Scientist: The target is a bacterial LpdD-like chaperone-like domain-containing protein, with this sequence: MFTVATREGVRDLQASVQVIGTDILVAIRGGTRPHIGAVAVAQPRPSLRDPGKTSATASVFCFPGHKEDELVKAAAEAMAAALNARVVVTAGVHWDDLDDADIRTIIRNTRVLGDLIIERLTREKKEDTAEND

The starting minibinder is: DNFPEFFENEGPGDFLDVALAMFLYAQQDDERRFRRFRDEFRRRYGDRLPRLRRFIQDFYDYYFDPDYYYNQ

The predicted pose of the binder on its target:
Amino acid sequence: MFTVATREGVRDLQASVQVIGTDILVAIRGGTRPHIGAVAVAQPRPSLRDPGKTSATASVFCFPGHKEDELVKAAAEAMAAALNARVVVTAGVHWDDLDDADIRTIIRNTRVLGDLIIERLTREKKEDTAEND
Amino acid sequence: DNFPEFFENEGPGDFLDVALAMFLYAQQDDERRFRRFRDEFRRRYGDRLPRLRRFIQDFYDYYFDPDYYYNQ
């Protein structure tokens, strides 16, 4: 298990990542009231549109009163496709009184968070399969 | 300029960015700012990125149309 976080200010996100065999569990949190609003389970598959590329399909559950369903679906599908692995994503994020600049910052930070997760997991996989470097 | 609405190819990353933008506007309960985001997306990308355009409209209908659930 490892944790990644953005470090650019008060609009940061954090993810806890656990590898279970080849499967990946990711819990995303951010803002002032951490929770679980939704969960997605994504499985990779060959892309029907772009042969030779990996795509993913997710199933989603969203708790009543929460709106993270499309967020976790998109995150889980992106990670499952990039990692060619089953990925489970939960998210619970909440910020009050965001202006447009705040929203842009959160979007950038989320992309950075996703990139850090994918980069670390991809590096560990390459190290496991590399002979002598 | 690294504006979040600069999108390329309707890949998973583009869907994630749009999903997060829409979620944050919905959480603020700010339909007018959501509509501005949607209209700017349509103006800049509409014909080039049709799946993201549909995704935004479907989300808008689900979260901001009070009759959507009953009129399907």

Colleague: All the structures and binding effects here come from computation, not measurement.

Scientist: What does F to W at position 3 of the binder do?

Colleague: It scores about level with the starting design, which remains our reference. In this loop, phenylalanine rests against the target's R104, while tryptophan also reaches I103 and I107. The wider contact brings no clear predicted gain.

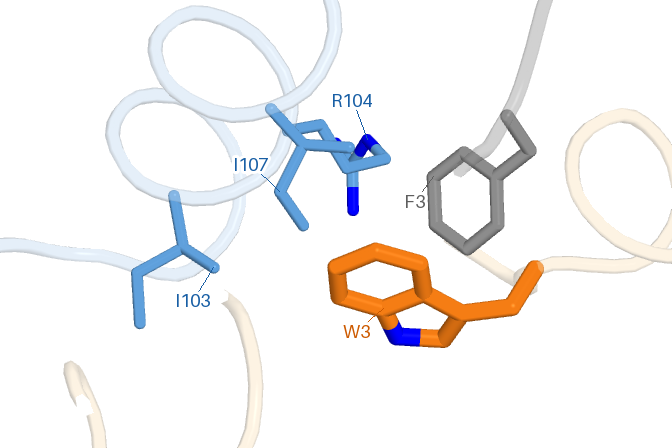
F to W at position 3, with the old side chain gray, the new one orange, and target I103, R104 and I107 blue. Dashes in these pictures mark polar contacts in a single prediction; only those that persist from model to model count as bonds in the text.

Scientist: What about combining P to F at position 12, F to D at 23, R to E at 51 and Y to E at 63?

Colleague: That variant scores far below the reference, with no reliable pose. In the reference, binder P12 touches target A78, binder F23 lies against target K67, E68 and V93, and binder Y63 hydrogen-bonds to target D69. Replacing those rings with acids near an acidic patch may outweigh any relief of repulsion between binder R51 and target R49, but the effects can't be separated.

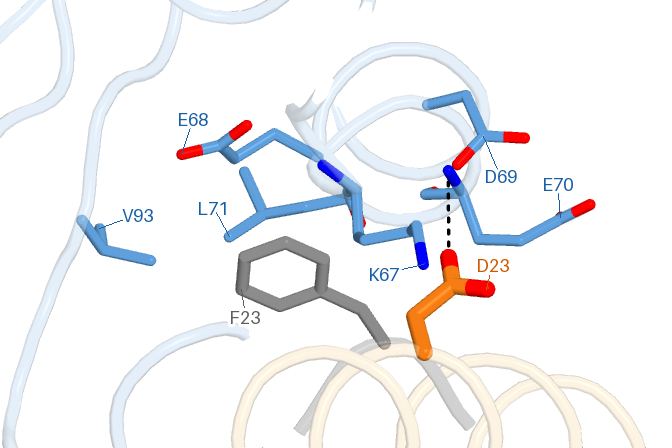
F to D at position 23, with target K67 through L71 and V93.

Scientist: And P to E at position 4?

Colleague: The predicted effect is negative. The loop proline sits against target I107, whereas glutamate finds no lasting partner, so losing that nonpolar contact probably matters.

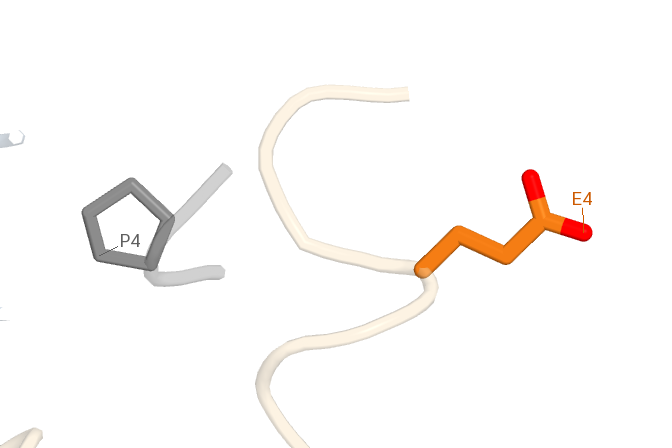
P to E at position 4, with no target residue near enough to draw.

Scientist: Suppose we take F to I at position 3, F to L at 23, R to L at 33 and R to E at 51.

Colleague: Together they come out behind in the prediction. Binder L23 keeps the ring's partners, but I3 and E51 make no stable contact. Position 33 loses its salt bridge to target D100 and its hydrogen bond to the L98 backbone, and binder Q27 loses bonds to target H94 and W95. Those polar losses are plausible causes, though no substitution is isolated.

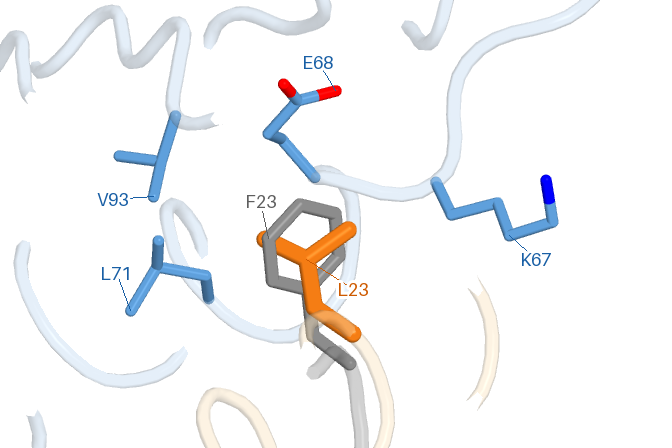
F to L at position 23, with target K67, E68, L71 and V93.

Scientist: How does Q to M at position 27 fare?

Colleague: It scores far below the reference. From the first helix, glutamine hydrogen-bonds to target H94 and the backbone of V93 and W95. Methionine has similar reach but no amide, which likely explains the drop, although its pose is too uncertain to inspect.

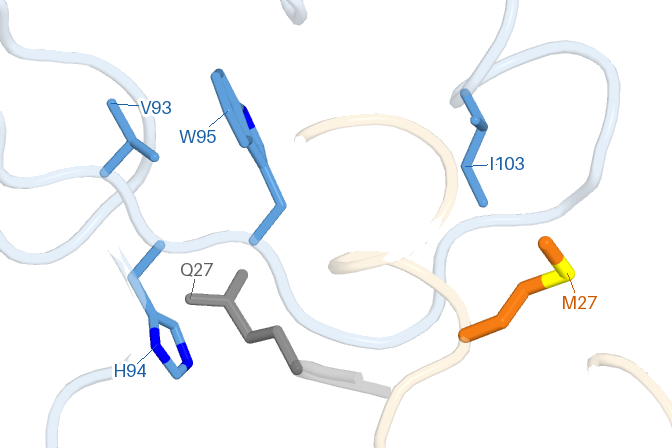
Q to M at position 27, overlaid on the reference pose with target V93, H94, W95 and I103.

Scientist: Next door, what about Q to I at position 28?

Colleague: Its predicted effect is negative. Isoleucine still touches target L98 but cannot make glutamine's hydrogen bonds to the backbone of W95, D97 and L98. This target loop seems to need a polar partner.

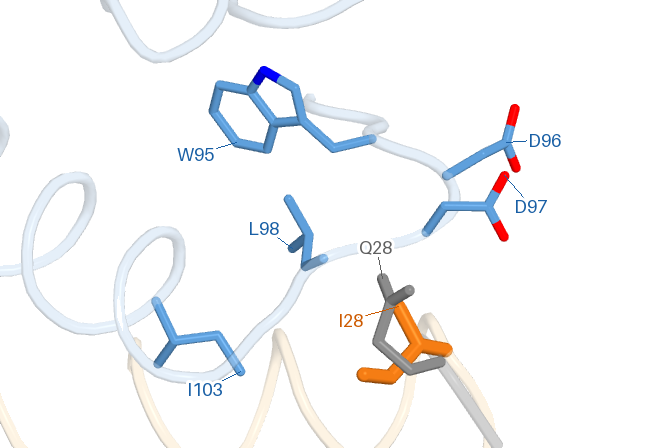
Q to I at position 28, with target W95 through L98 and I103.

Scientist: What happens with F to L at position 3?

Colleague: The prediction is essentially unchanged. Leucine gives up the contact with target R104, so, taken with the tryptophan variant, packing here appears to matter little.

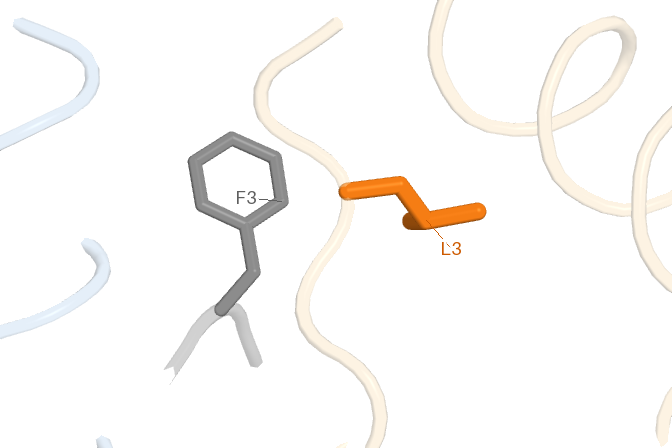
F to L at position 3, with no target residue close enough to show.

Scientist: And A to I at position 26?

Colleague: It comes out about even. Either side chain meets target K67 from the first helix, and an added contact between binder L16 and target T110 makes no evident difference.

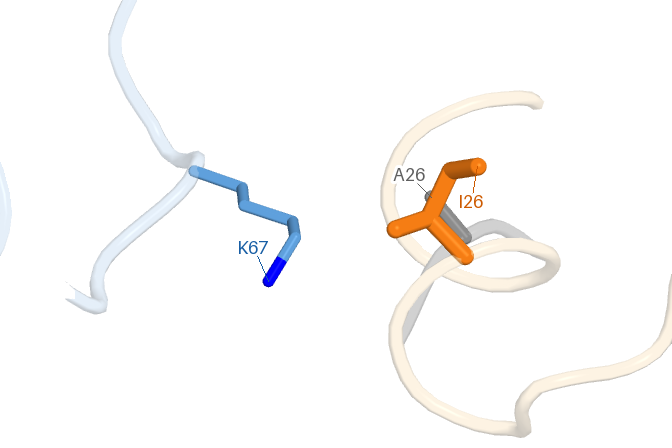
A to I at position 26, beside target K67.

Scientist: In the second helix, what does R to N at position 33 do?

Colleague: That scores below the reference. Arginine pairs with target D100, lies against D99 and hydrogen-bonds to the L98 backbone. Asparagine only grazes D100, as leucine does, suggesting that length and positive charge count here.

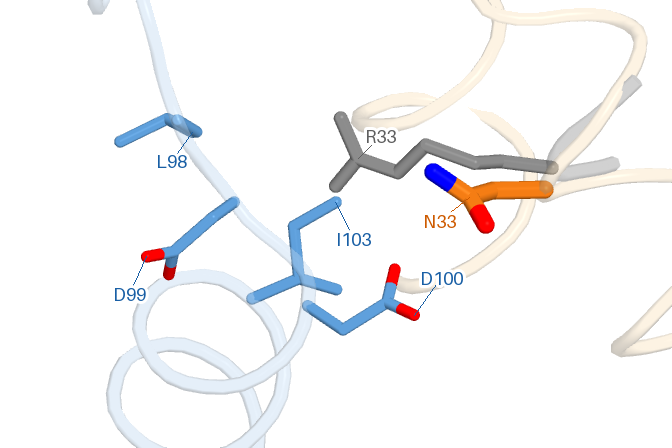
R to N at position 33, with target L98, D99, D100 and I103.

Scientist: Consider F to R at position 3, F to D at 15, F to W at 23 and Q to H at 28.

Colleague: This variant falls far behind in the prediction and has no dependable pose. Binder F15 only brushes target A74 in the reference, while binder F23 and Q28 are closely engaged. Crowding at 23 or lost hydrogen bonds at 28 could be responsible, but neither is established.

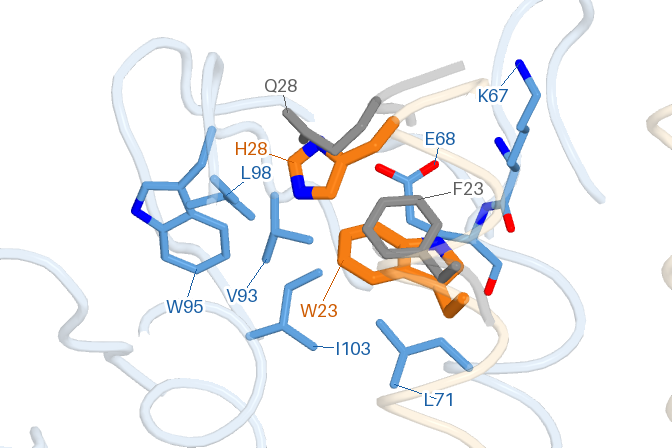
F to W at position 23 and Q to H at 28, overlaid on the reference pose near target K67, V93, W95 and L98.

Scientist: What about F to M at position 55, in the third helix?

Colleague: It scores above the starting design and becomes the reference. Both side chains lie against target E70, but now binder M22 also meets E70, and binder N2 meets target D100. Flexible methionine may let the helices settle more closely.

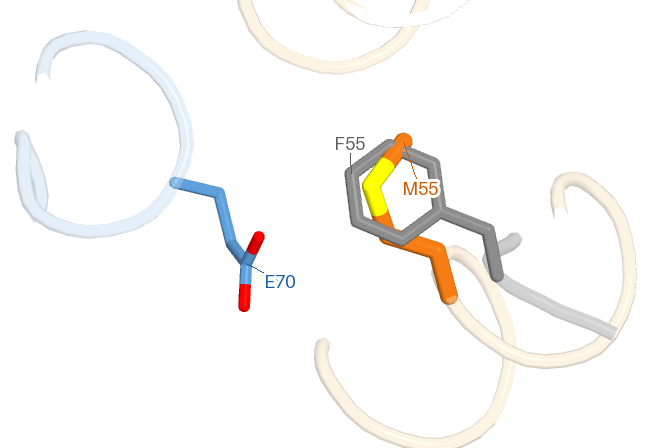
F to M at position 55, beside target E70.

Scientist: With that in place, how does N to W at position 2 do?

Colleague: The predicted effect is positive, so this substitution joins the reference. Tryptophan keeps the contact with target D100, and its backbone gains a hydrogen bond to target R104, which binder P4 now touches too. The large ring may help seat the loop.

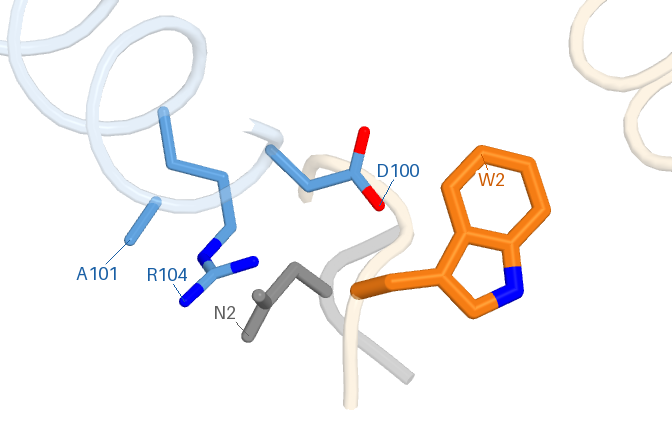
N to W at position 2, with target D100, A101 and R104.

Scientist: And D to Y at position 1?

Colleague: It comes out behind in the prediction. Its backbone still bonds to target R104, but binder W2 trades its own bond there for simple contact, and binder P4 leaves target R104 and I107. The loop's rearrangement apparently outweighs new contacts along the first helix.

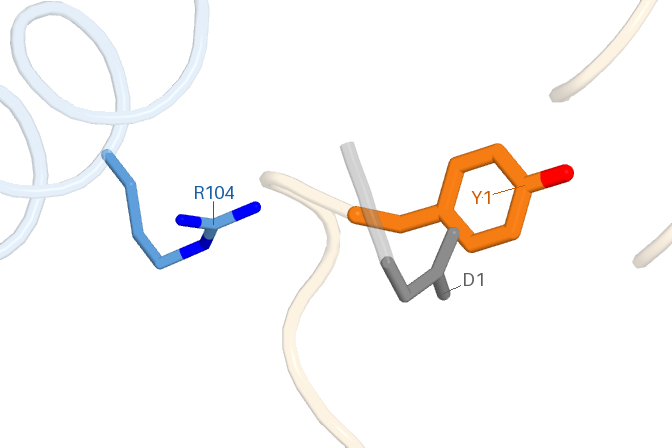
D to Y at position 1, beside target R104.

Scientist: What of L to I at position 16, A to Q at 19, Y to F at 25 and Q to E at 28?

Colleague: The predicted effect is strongly negative, and no trustworthy pose emerges. In the reference, binder L16 covers target A74 and A75, and binder A19 meets target E70. Phenylalanine at 25 lacks the hydroxyl that bonds to target D100, while glutamate at 28 cannot donate hydrogen bonds to backbone carbonyls. Any of these changes could contribute.

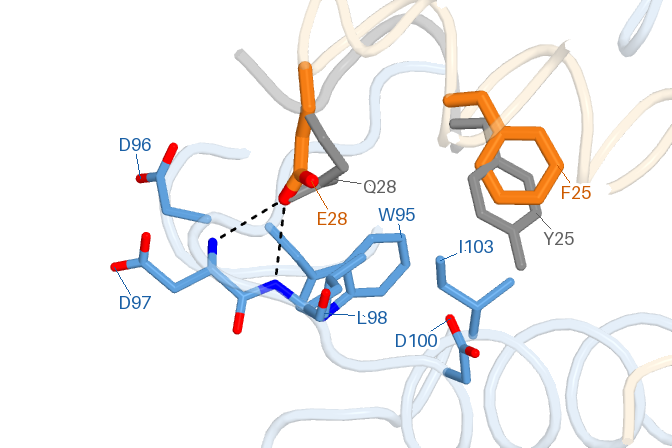
Q to E at position 28 and Y to F at 25, with target W95 through L98, D100 and I103.

Scientist: How about W to D at position 2, F to D at 7, A to V at 21 and Q to N at 28?

Colleague: That set scores below the reference. Binder D2 gains a salt bridge to target R104, and binder V21 meets target I107. However, position 7 leaves target R111, binder D1 and P4 lose their contacts, and the shorter amide at 28 misses target L98. The losses seem to dominate, though no single substitution can be blamed.

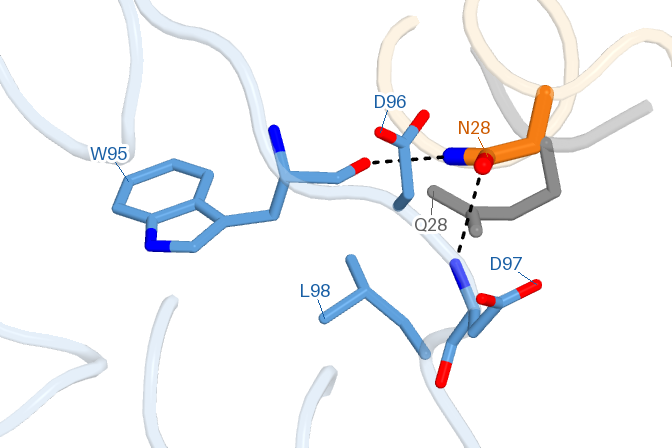
Q to N at position 28, with target W95 through L98.

Scientist: What does Y to R at position 62 give?

Colleague: A negative predicted effect. Tyrosine has no steady partner, while arginine forms salt bridges from the third helix to target D69 and E70. Those bridges don't explain the result. The cost may lie elsewhere, as binder W2 loses its contact with target D100 and its bond to R104.

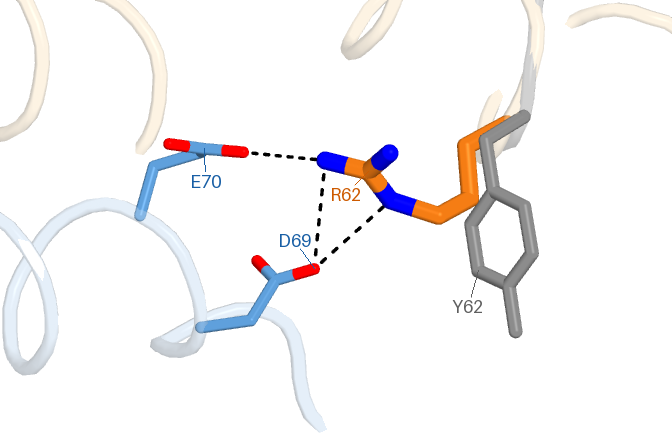
Y to R at position 62, with target D69 and E70.

Scientist: And F to D at position 7, D to T at 14, L to T at 20 and F to Y at 59?

Colleague: This variant comes out ahead in the prediction and becomes the reference. Binder D7 replaces packing against target R111 with a salt bridge, and position 14, previously unengaged, just brushes that arginine. Binder T20 loses target L71 but keeps I106, I107 and T110. Binder Y59 stays against target E70 and adds a hydrogen bond to the K67 backbone. The new polar contacts may help, but credit belongs to the group, especially since D7 makes no bridge in the earlier combination.

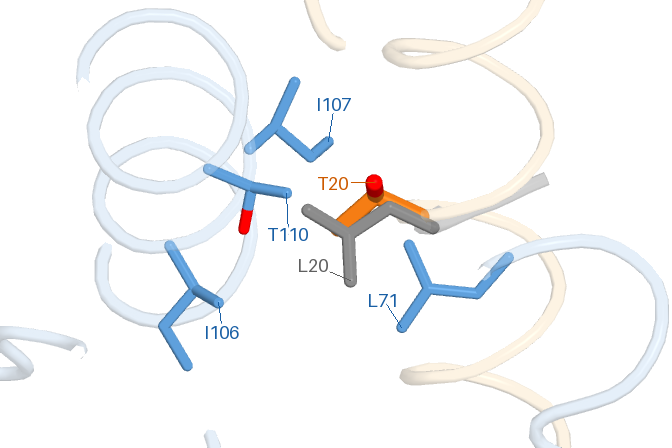
L to T at position 20, with target L71, I106, I107 and T110.

Scientist: Which design is best overall?

Colleague: That one, which carries W2, D7, T14, T20, M55 and Y59 and scores far above the start: DWFPEFDENEGPGTFLDVATAMFLYAQQDDERRFRRFRDEFRRRYGDRLPRLRRMIQDYYDYYFDPDYYYNQ

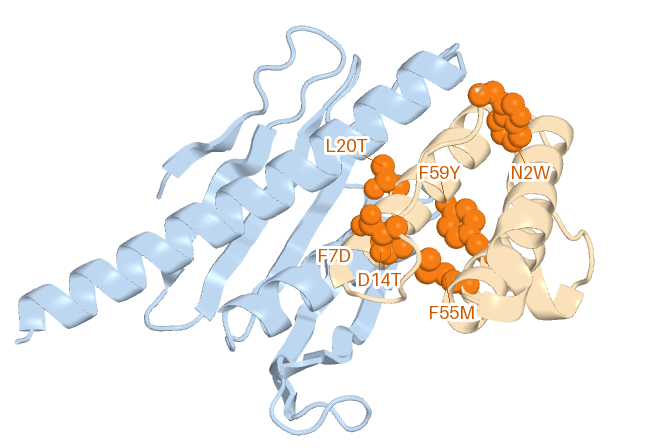
The final complex, with the target pale blue, the binder pale orange and side chains that differ from the start as orange spheres.

Scientist: So what does this target want from a binder?

Colleague: The predictions favor glutamines at binder positions 27 and 28, bonding to the target backbone between V93 and L98, and a long, positive side chain at 33 for target D100. Binder L16, F23 and L24 supply nonpolar packing, and Y25 and Y63 add hydrogen bonds, though none is tested alone. The favored binder loop has D1, W2 and P4 near target R104, while methionine suits position 55 beside target E70. Binder D7, T14, T20 and Y59 are favored as a set, and positions 3 and 26 tolerate the hydrophobic swaps tried singly.

The predictions argue against replacing either glutamine, shortening binder R33 or unseating the opening loop. They also caution against adding a salt bridge without checking what happens to the rest of the interface.